Substitutions in a minibinder against a Chloroflexota cupin

The target is a cupin domain-containing protein from Chloroflexota.

Target sequence: MTTFKYAQLPVTEVSPDMRRRLVHTDHIMLVIVDLDGPSTAVPLHQHPHEQISYIVEGEVNFVIGDGAERAVDRVGPGDAVVVPPDAPHTVEVLTESARVIDCFYPIREDFL

Starting minibinder: RPSPDGYFSEEERIRQVREFLARFSRRSSRKILARGRRKLRARRGGEPTEDEALDFLYGWLFI

Predicted structure:
């Protein structure tokens, strides 16, 4: 059994508006993301990793796809979103802050 | 916008990172870019160009 205590997880200040904490195995990564808001959505982006995003706190517009295939859902605490591999996506923070748990398979080596 | 095959080109990824960084002060943007250069240098050696660092940051910044 390996336990990671939240208060002891290293915090990475990714940008002035975003902090993240990582926990991972060789194959699965869990990321605790803290976002400041309200904010304009970041640019659409993509990666090959499968993603599930779970909203812990706050409300966001989750955007997947572009053009005719663009979909937007407003999601809040308890909601989850599935992002397929390589799907363009982004989030817009609607509240003063938001916390999102992102799960990736395989791990985001670019975060290490 | 991804190309018709559904993938962003290197040029588009770099543009997206620049657009993202423009939201912050010049000081903050320079710090983020410097981190990108350090991370990329650690992985492959040599001195990265700005464009190489920006393309690396696409993976580092965006979830």
């Amino acid at each position: 059994m390996t336990t990671f205590k939240y208060a002891q997880l290293p915090v990475t200040e990714v940008s002035p508006d975003m902090r993240r904490r990582l926990v991972h195995t060789d194959h699965i990564m869990l990321v605790i993301v803290d976002l400041d808001g309200p904010s304009t959505a970041v640019p659409l982006h993509q990666h090959p990793h499968e993603q599930i995003s779970y909203i812990v706190e706050g409300e966001v517009n989750f955007v997947i796809g572009d053009g005719a295939e663009r979909a937007v859902d407003r999601v809040g605490p308890g909601d989850a979103v599935v992002v397929p591999p390589d799907a363009p996506h982004t989030v817009e923070v609607l509240t003063e802050s938001a916390r999102v748990i992102d799960c990736f398979y395989p791990i985001r080596e670019d975060f290490l | 916008r991804p190309s018709p095959d559904g993938y962003f080109s290197e040029e588009e990824r770099i543009r997206q990172v620049r657009e993202f960084l423009a939201r912050f002060s010049r000081r903050s943007s320079r710090k983020i870019l410097a981190r990108g250069r350090r991370k990329l240098r650690a992985r492959r050696g040599g001195e990265p160009t700005e464009d190489e660092a920006l393309d690396f940051l696409y993976g580092w910044l965006f979830i």

All structures and binding effects described here are computed predictions, not experimental measurements.

1. The first trial is Y7L/I32Y. Binder Y7 rests against target D86, and I32, in the second helix, against target S15. The variant comes out far behind in the prediction. It cannot be placed reliably on the target, so neither substitution can be singled out, and the starting design remains the parent.

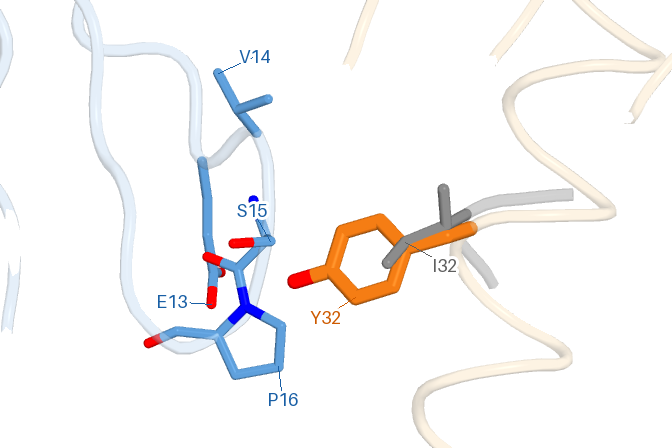
I32Y near target E13, V14, S15 and P16, with the old side chain gray, the new one orange and target residues blue. Here and below, any dashes link polar atoms that lie close in one sampled model; the description keeps to bonds found in a majority of the models.

2. F20Y/I63H alters a first-helix residue lying against target S15, V42 and P43, and the C-terminal residue, which touches target V33, D102, F104 and F111. In the prediction the pair comes out ahead and becomes the parent. Y20 keeps its packing and hydrogen-bonds to S15, while H63 gives up F104 but hydrogen-bonds to target R20 and D102. Satisfying these polar groups probably helps, though the credit cannot be divided.

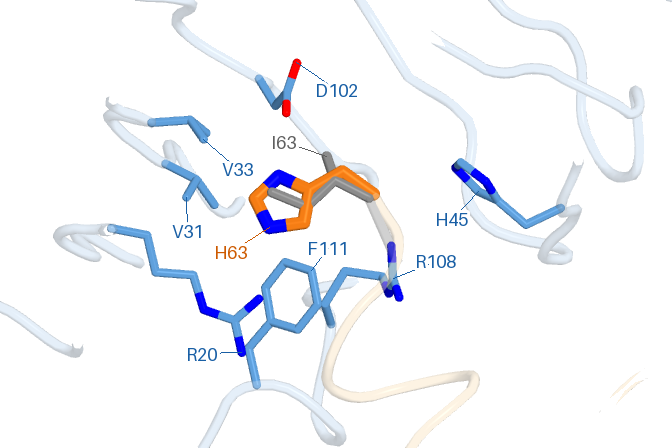
I63H among target R20, V33, D102 and F111.

3. P2W replaces a proline in the N-terminal loop that only grazes target D66 and P88. The prediction is level with the parent, which stays. The tryptophan spreads over target G65, E69, D86, A87 and P88, so extra contact at this edge apparently adds little.

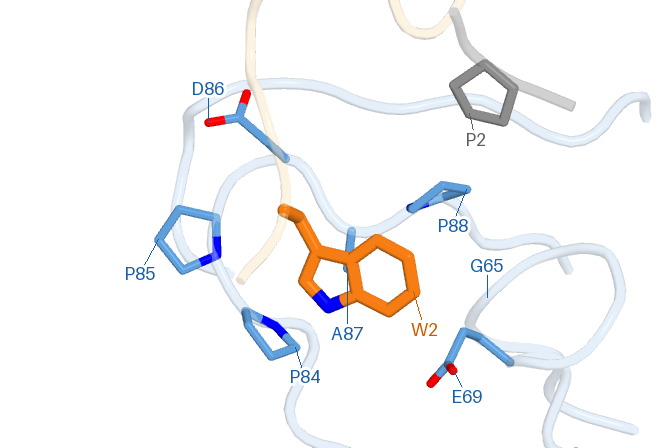
P2W near target G65, E69, D86 and P88, with the old binder overlaid on the new pose.

4. G59Y adds a ring in the third helix, where the glycine backbone hydrogen-bonds to target R108. The variant draws even in the prediction and is not kept. The bond survives and the tyrosine meets target D110, suggesting room for a side chain but little reward.

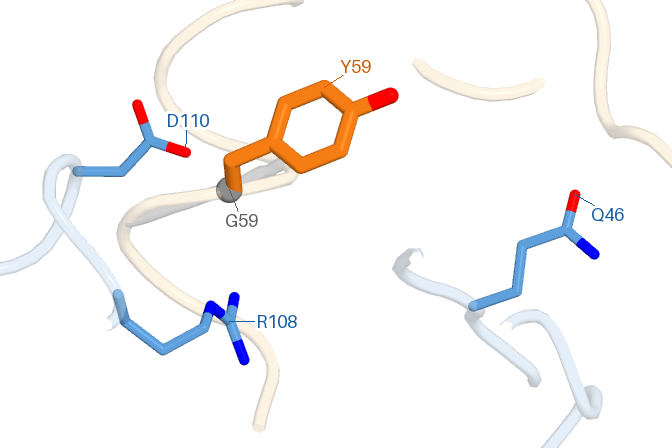
G59Y beside target Q46, R108 and D110.

5. G6N changes a loop glycine whose backbone hydrogen-bonds to target Q46. This one comes out behind the parent in the prediction. The asparagine merely brushes Q46 and the bond is gone, perhaps because the loop needs a conformation that glycine adopts more easily.

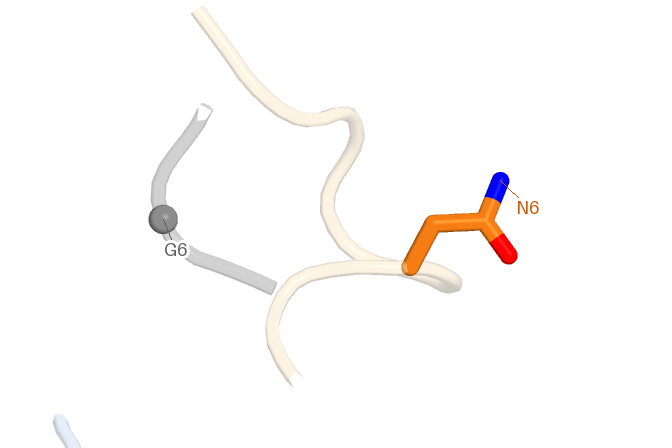
G6N with the old binder overlaid on the new pose and no target residue near enough to draw.

6. In Y7K/H63Q, the outgoing tyrosine touches and hydrogen-bonds to target D86, and the histidine bonds to target R20 and D102. The prediction is essentially unchanged, as is the parent. K7 forms a salt bridge with D86 and Q63 preserves the bonds to R20 and D102, so each plausibly stands in for its predecessor.

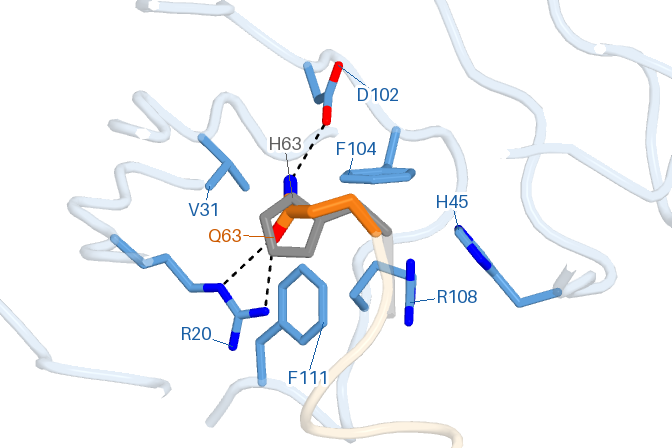
H63Q among target R20, D102, R108 and F111.

7. F8M/W60L removes the loop phenylalanine lying along target L44, H45 and Q46, and the third-helix tryptophan against target T12 and F111. The pair falls behind in the prediction and is dropped. Both positions keep their backbone hydrogen bonds but lose their packing, and binder Y20 and F62 slip off target P43. Lost aromatic surface is a likely cause, though this trial cannot say which ring matters.

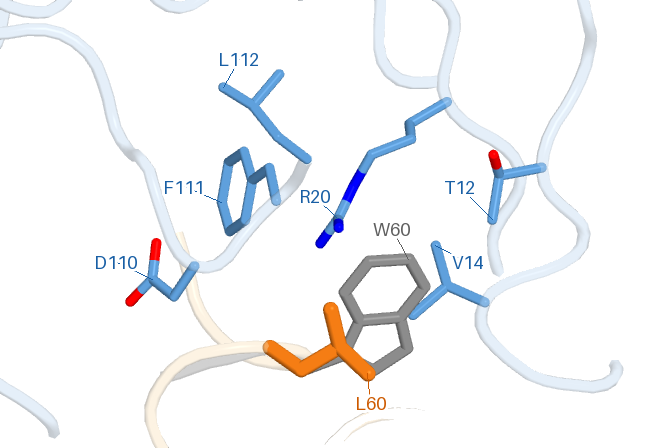
W60L near target T12, V14, R20 and F111.

8. I32F enlarges the second-helix isoleucine that touches target S15. The prediction puts it far behind the parent. The ring reaches target V14, S15 and P16, but binder H63 loses its bond to target D102. Bulk here may shift the binder's seating, which would also fit the tyrosine in trial 1.

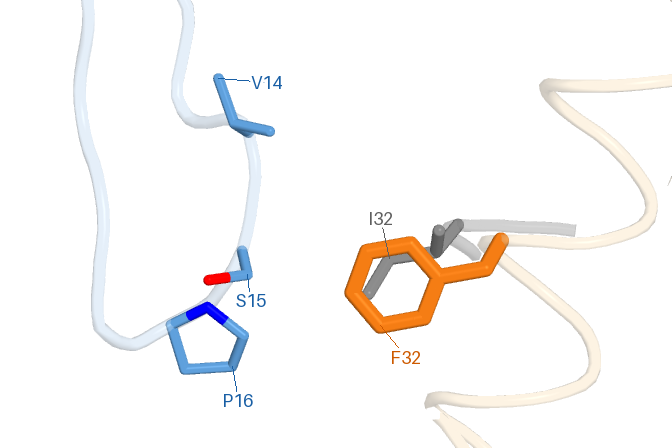
I32F against target V14, S15 and P16.

9. F62Q makes the penultimate residue polar, where the phenylalanine covers target V42, P43 and H45. It comes out far behind in the prediction. Glutamine makes hydrogen bonds to target R20, Q46 and R108 but leaves V42 and P43, and binder F8 loses packing on target H45 and Q46. The polar contacts seem a poor exchange for the ring.

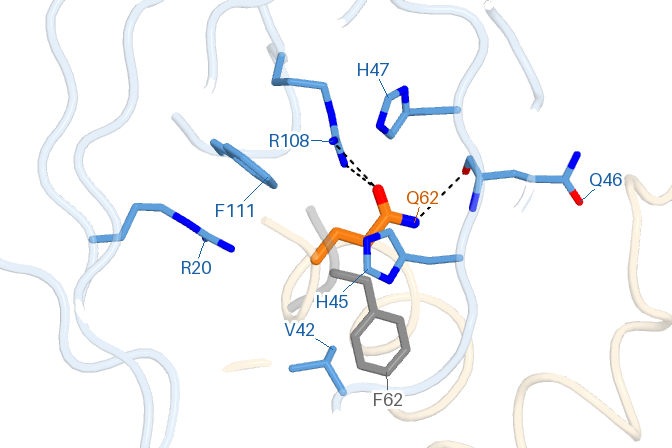
F62Q among target R20, V42, H45, Q46 and R108.

10. Y20P/L61I changes the tyrosine bonded to target S15 and a third-helix leucine that skims target V14 and M18. In the prediction this lands far behind the parent, with no dependable binding pose. Proline removes the ring and hydroxyl and could disrupt the first helix, but its effect is not separated from that of L61I.

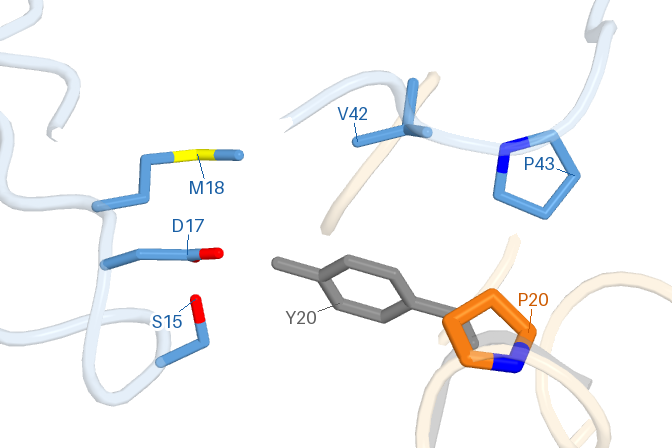
Y20P near target S15, V42 and P43, with the variant overlaid on the earlier design's pose.

11. H63P replaces the terminal histidine, which bonds to target R20 and D102 and touches V33 and F111. Proline comes out ahead in the prediction and is carried forward, making the parent F20Y/I63P relative to the start. Those side-chain bonds disappear, but contact with V33 remains, and the backbone bonds to target H47, H89 and now R108 in place of Q51. Proline may hold the terminus in a shape suited to these partners.

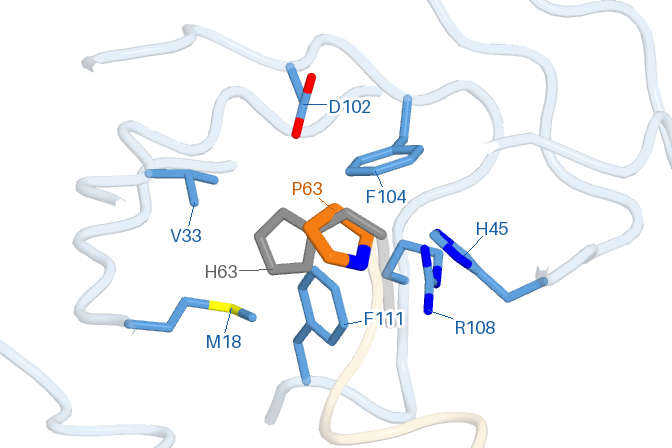
H63P among target V33, H45, D102, R108 and F111.

12. W60N shrinks the tryptophan, which now lies against target T12, V14 and F111. The prediction shows no real change, and the parent is retained. Asparagine loses that packing, keeps the backbone bond to target R20 and adds a bond to the target D110 backbone, while binder R35 picks up V14. These contacts may compensate, so the indole looks replaceable.

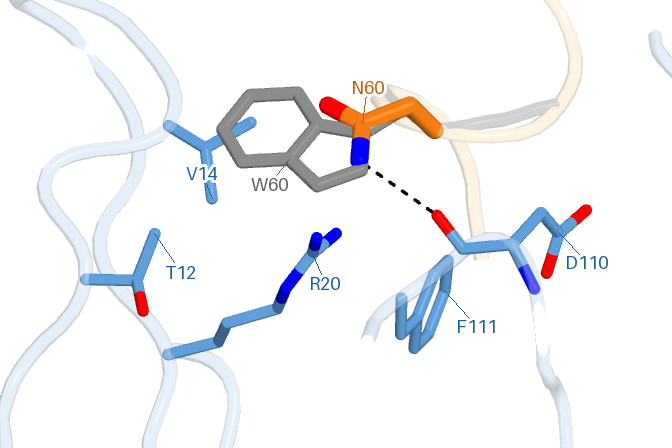
W60N near target T12, V14, R20, D110 and F111.

13. F62L puts a smaller hydrophobic residue in place of the ring on target V42, P43 and H45. The variant finishes far behind the parent in the prediction. Leucine keeps P43, H45 and the backbone bond to target R108, but misses V42. Taken with F62Q, this suggests that the site needs phenylalanine's size and flat shape, beyond simple hydrophobicity.

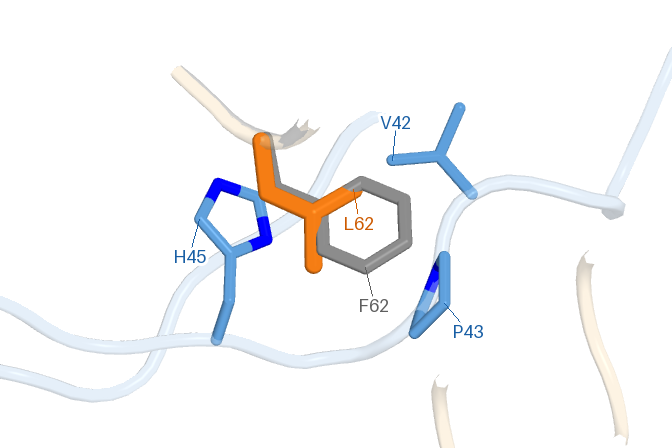
F62L against target V42, P43 and H45.

14. R1Q neutralizes the N-terminal side chain, which has only glancing contact with target D66. Variant and parent are on a par in the prediction, and the parent stands. Glutamine finds no lasting partner, consistent with a peripheral position.

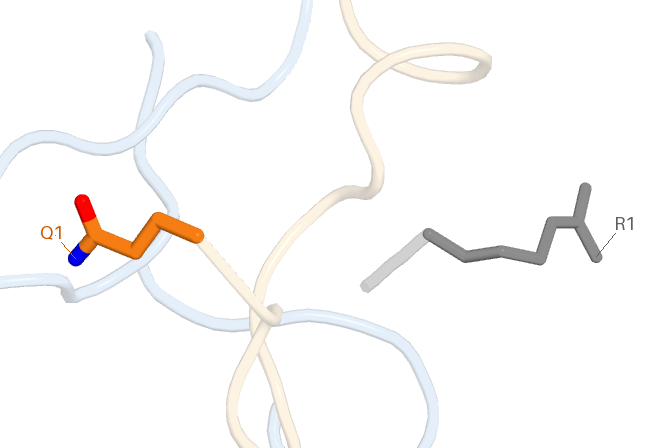
R1Q with the old binder overlaid on the new pose and no target residue within drawing range.

15. Y58E/P63L replaces a third-helix tyrosine that leans on target H45 and bonds to the Q46 backbone, along with the terminal proline against target V33. Together they come out far behind in the prediction. Glutamate hardly reaches H45 or Q46, whereas leucine retains the terminal contacts. That points toward the lost tyrosine, although losing proline's rigidity could also contribute.

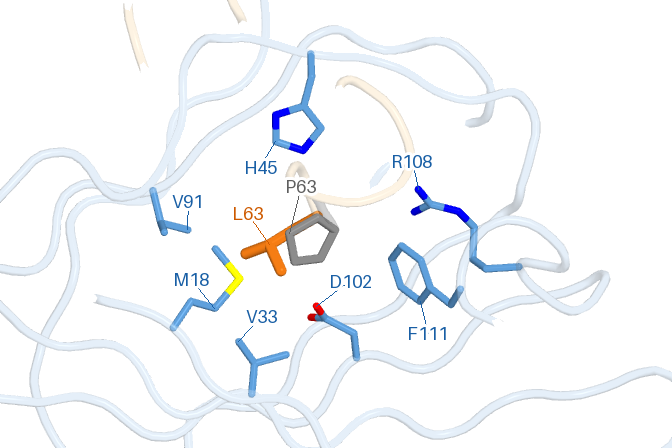
P63L among target V33, H45, D102 and R108.

16. E11A/S28A changes a first-helix glutamate with no stable target contact and a second-helix serine touching target P16. The result is a tie in the prediction, leaving the parent in place. A11 stays clear of the target and A28 still meets P16, so neither the charge nor the hydroxyl appears necessary.

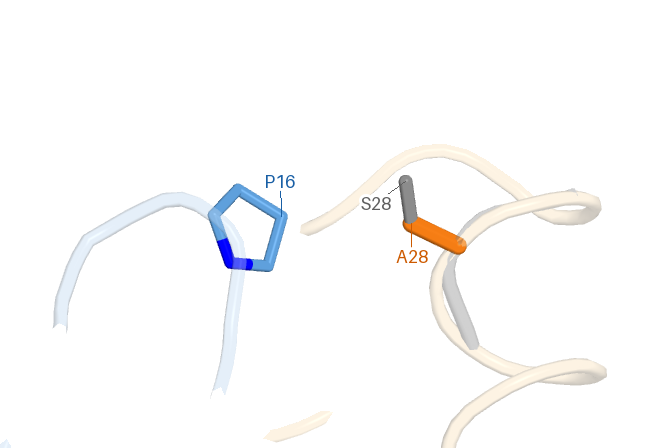
S28A beside target P16.

17. R35D/F56Y reverses the charge of a second-helix arginine bonded to the target E13 backbone and adds a hydroxyl to a third-helix ring just within reach of target D110. The prediction hardly moves, and the pair is not adopted. D35 lets go of the target and Y56 remains marginal, suggesting that the arginine's bond is dispensable.

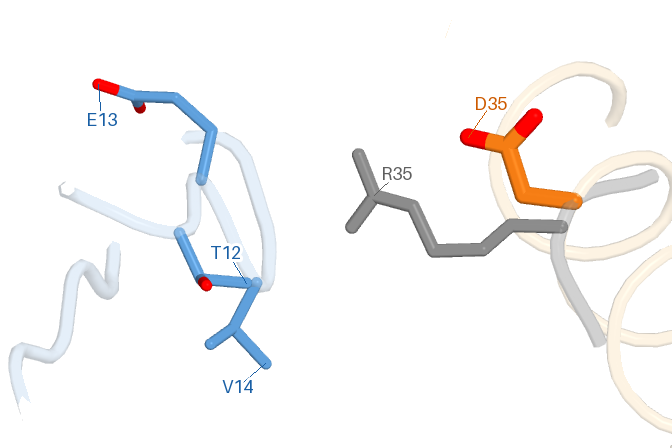
R35D near target T12, E13 and V14.

18. Q16R/F24Y alters a first-helix glutamine that touches target P43 and bonds to the L44 backbone, and a loop phenylalanine against target S15, P16 and D17. The variant comes out behind in the prediction. Y24 gains hydrogen bonds to S15 and D17, but the arginine loses the L44 bond, and binder F8 and Y58 lose contacts with target H45 and Q46, respectively. Loosening along that loop may outweigh the gains, though neither substitution is tested alone.

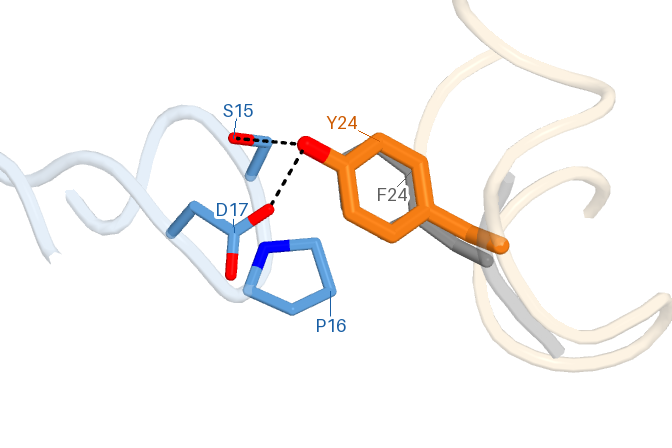
F24Y beside target S15, P16 and D17.

The best design is the parent from trial 11, carrying F20Y/I63P. It comes out far ahead of the start in the prediction, with a confidently modelled interface.

Final minibinder: RPSPDGYFSEEERIRQVREYLARFSRRSSRKILARGRRKLRARRGGEPTEDEALDFLYGWLFP

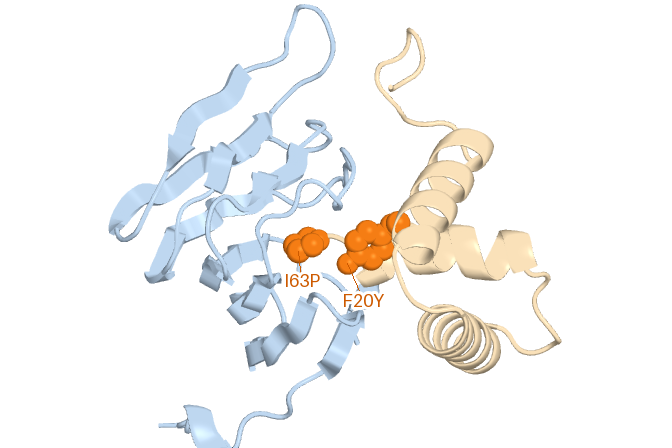
The final complex, with the target pale blue, the binder pale orange and side chains that differ from the start as orange spheres.

The predictions favor a binder that covers the target loop from V42 to Q46 with aromatic rings and anchors its C-terminus by backbone bonds to target H47, H89 and R108. On the binder, the clearest preferences are phenylalanine at 62, proline at 63, glycine at 6 and isoleucine rather than an aromatic residue at 32. Paired substitutions also support, less directly, tyrosines at 20 and 58, phenylalanine at 8 and glutamine at 16.

Binder positions 1, 2, 11, 28, 35, 56 and 59 tolerate the substitutions tried, and 60 accepts asparagine. The predictions argue against shrinking F62, crowding target S15 from position 32, or giving up contacts along target V42 to Q46 for new hydrogen bonds elsewhere.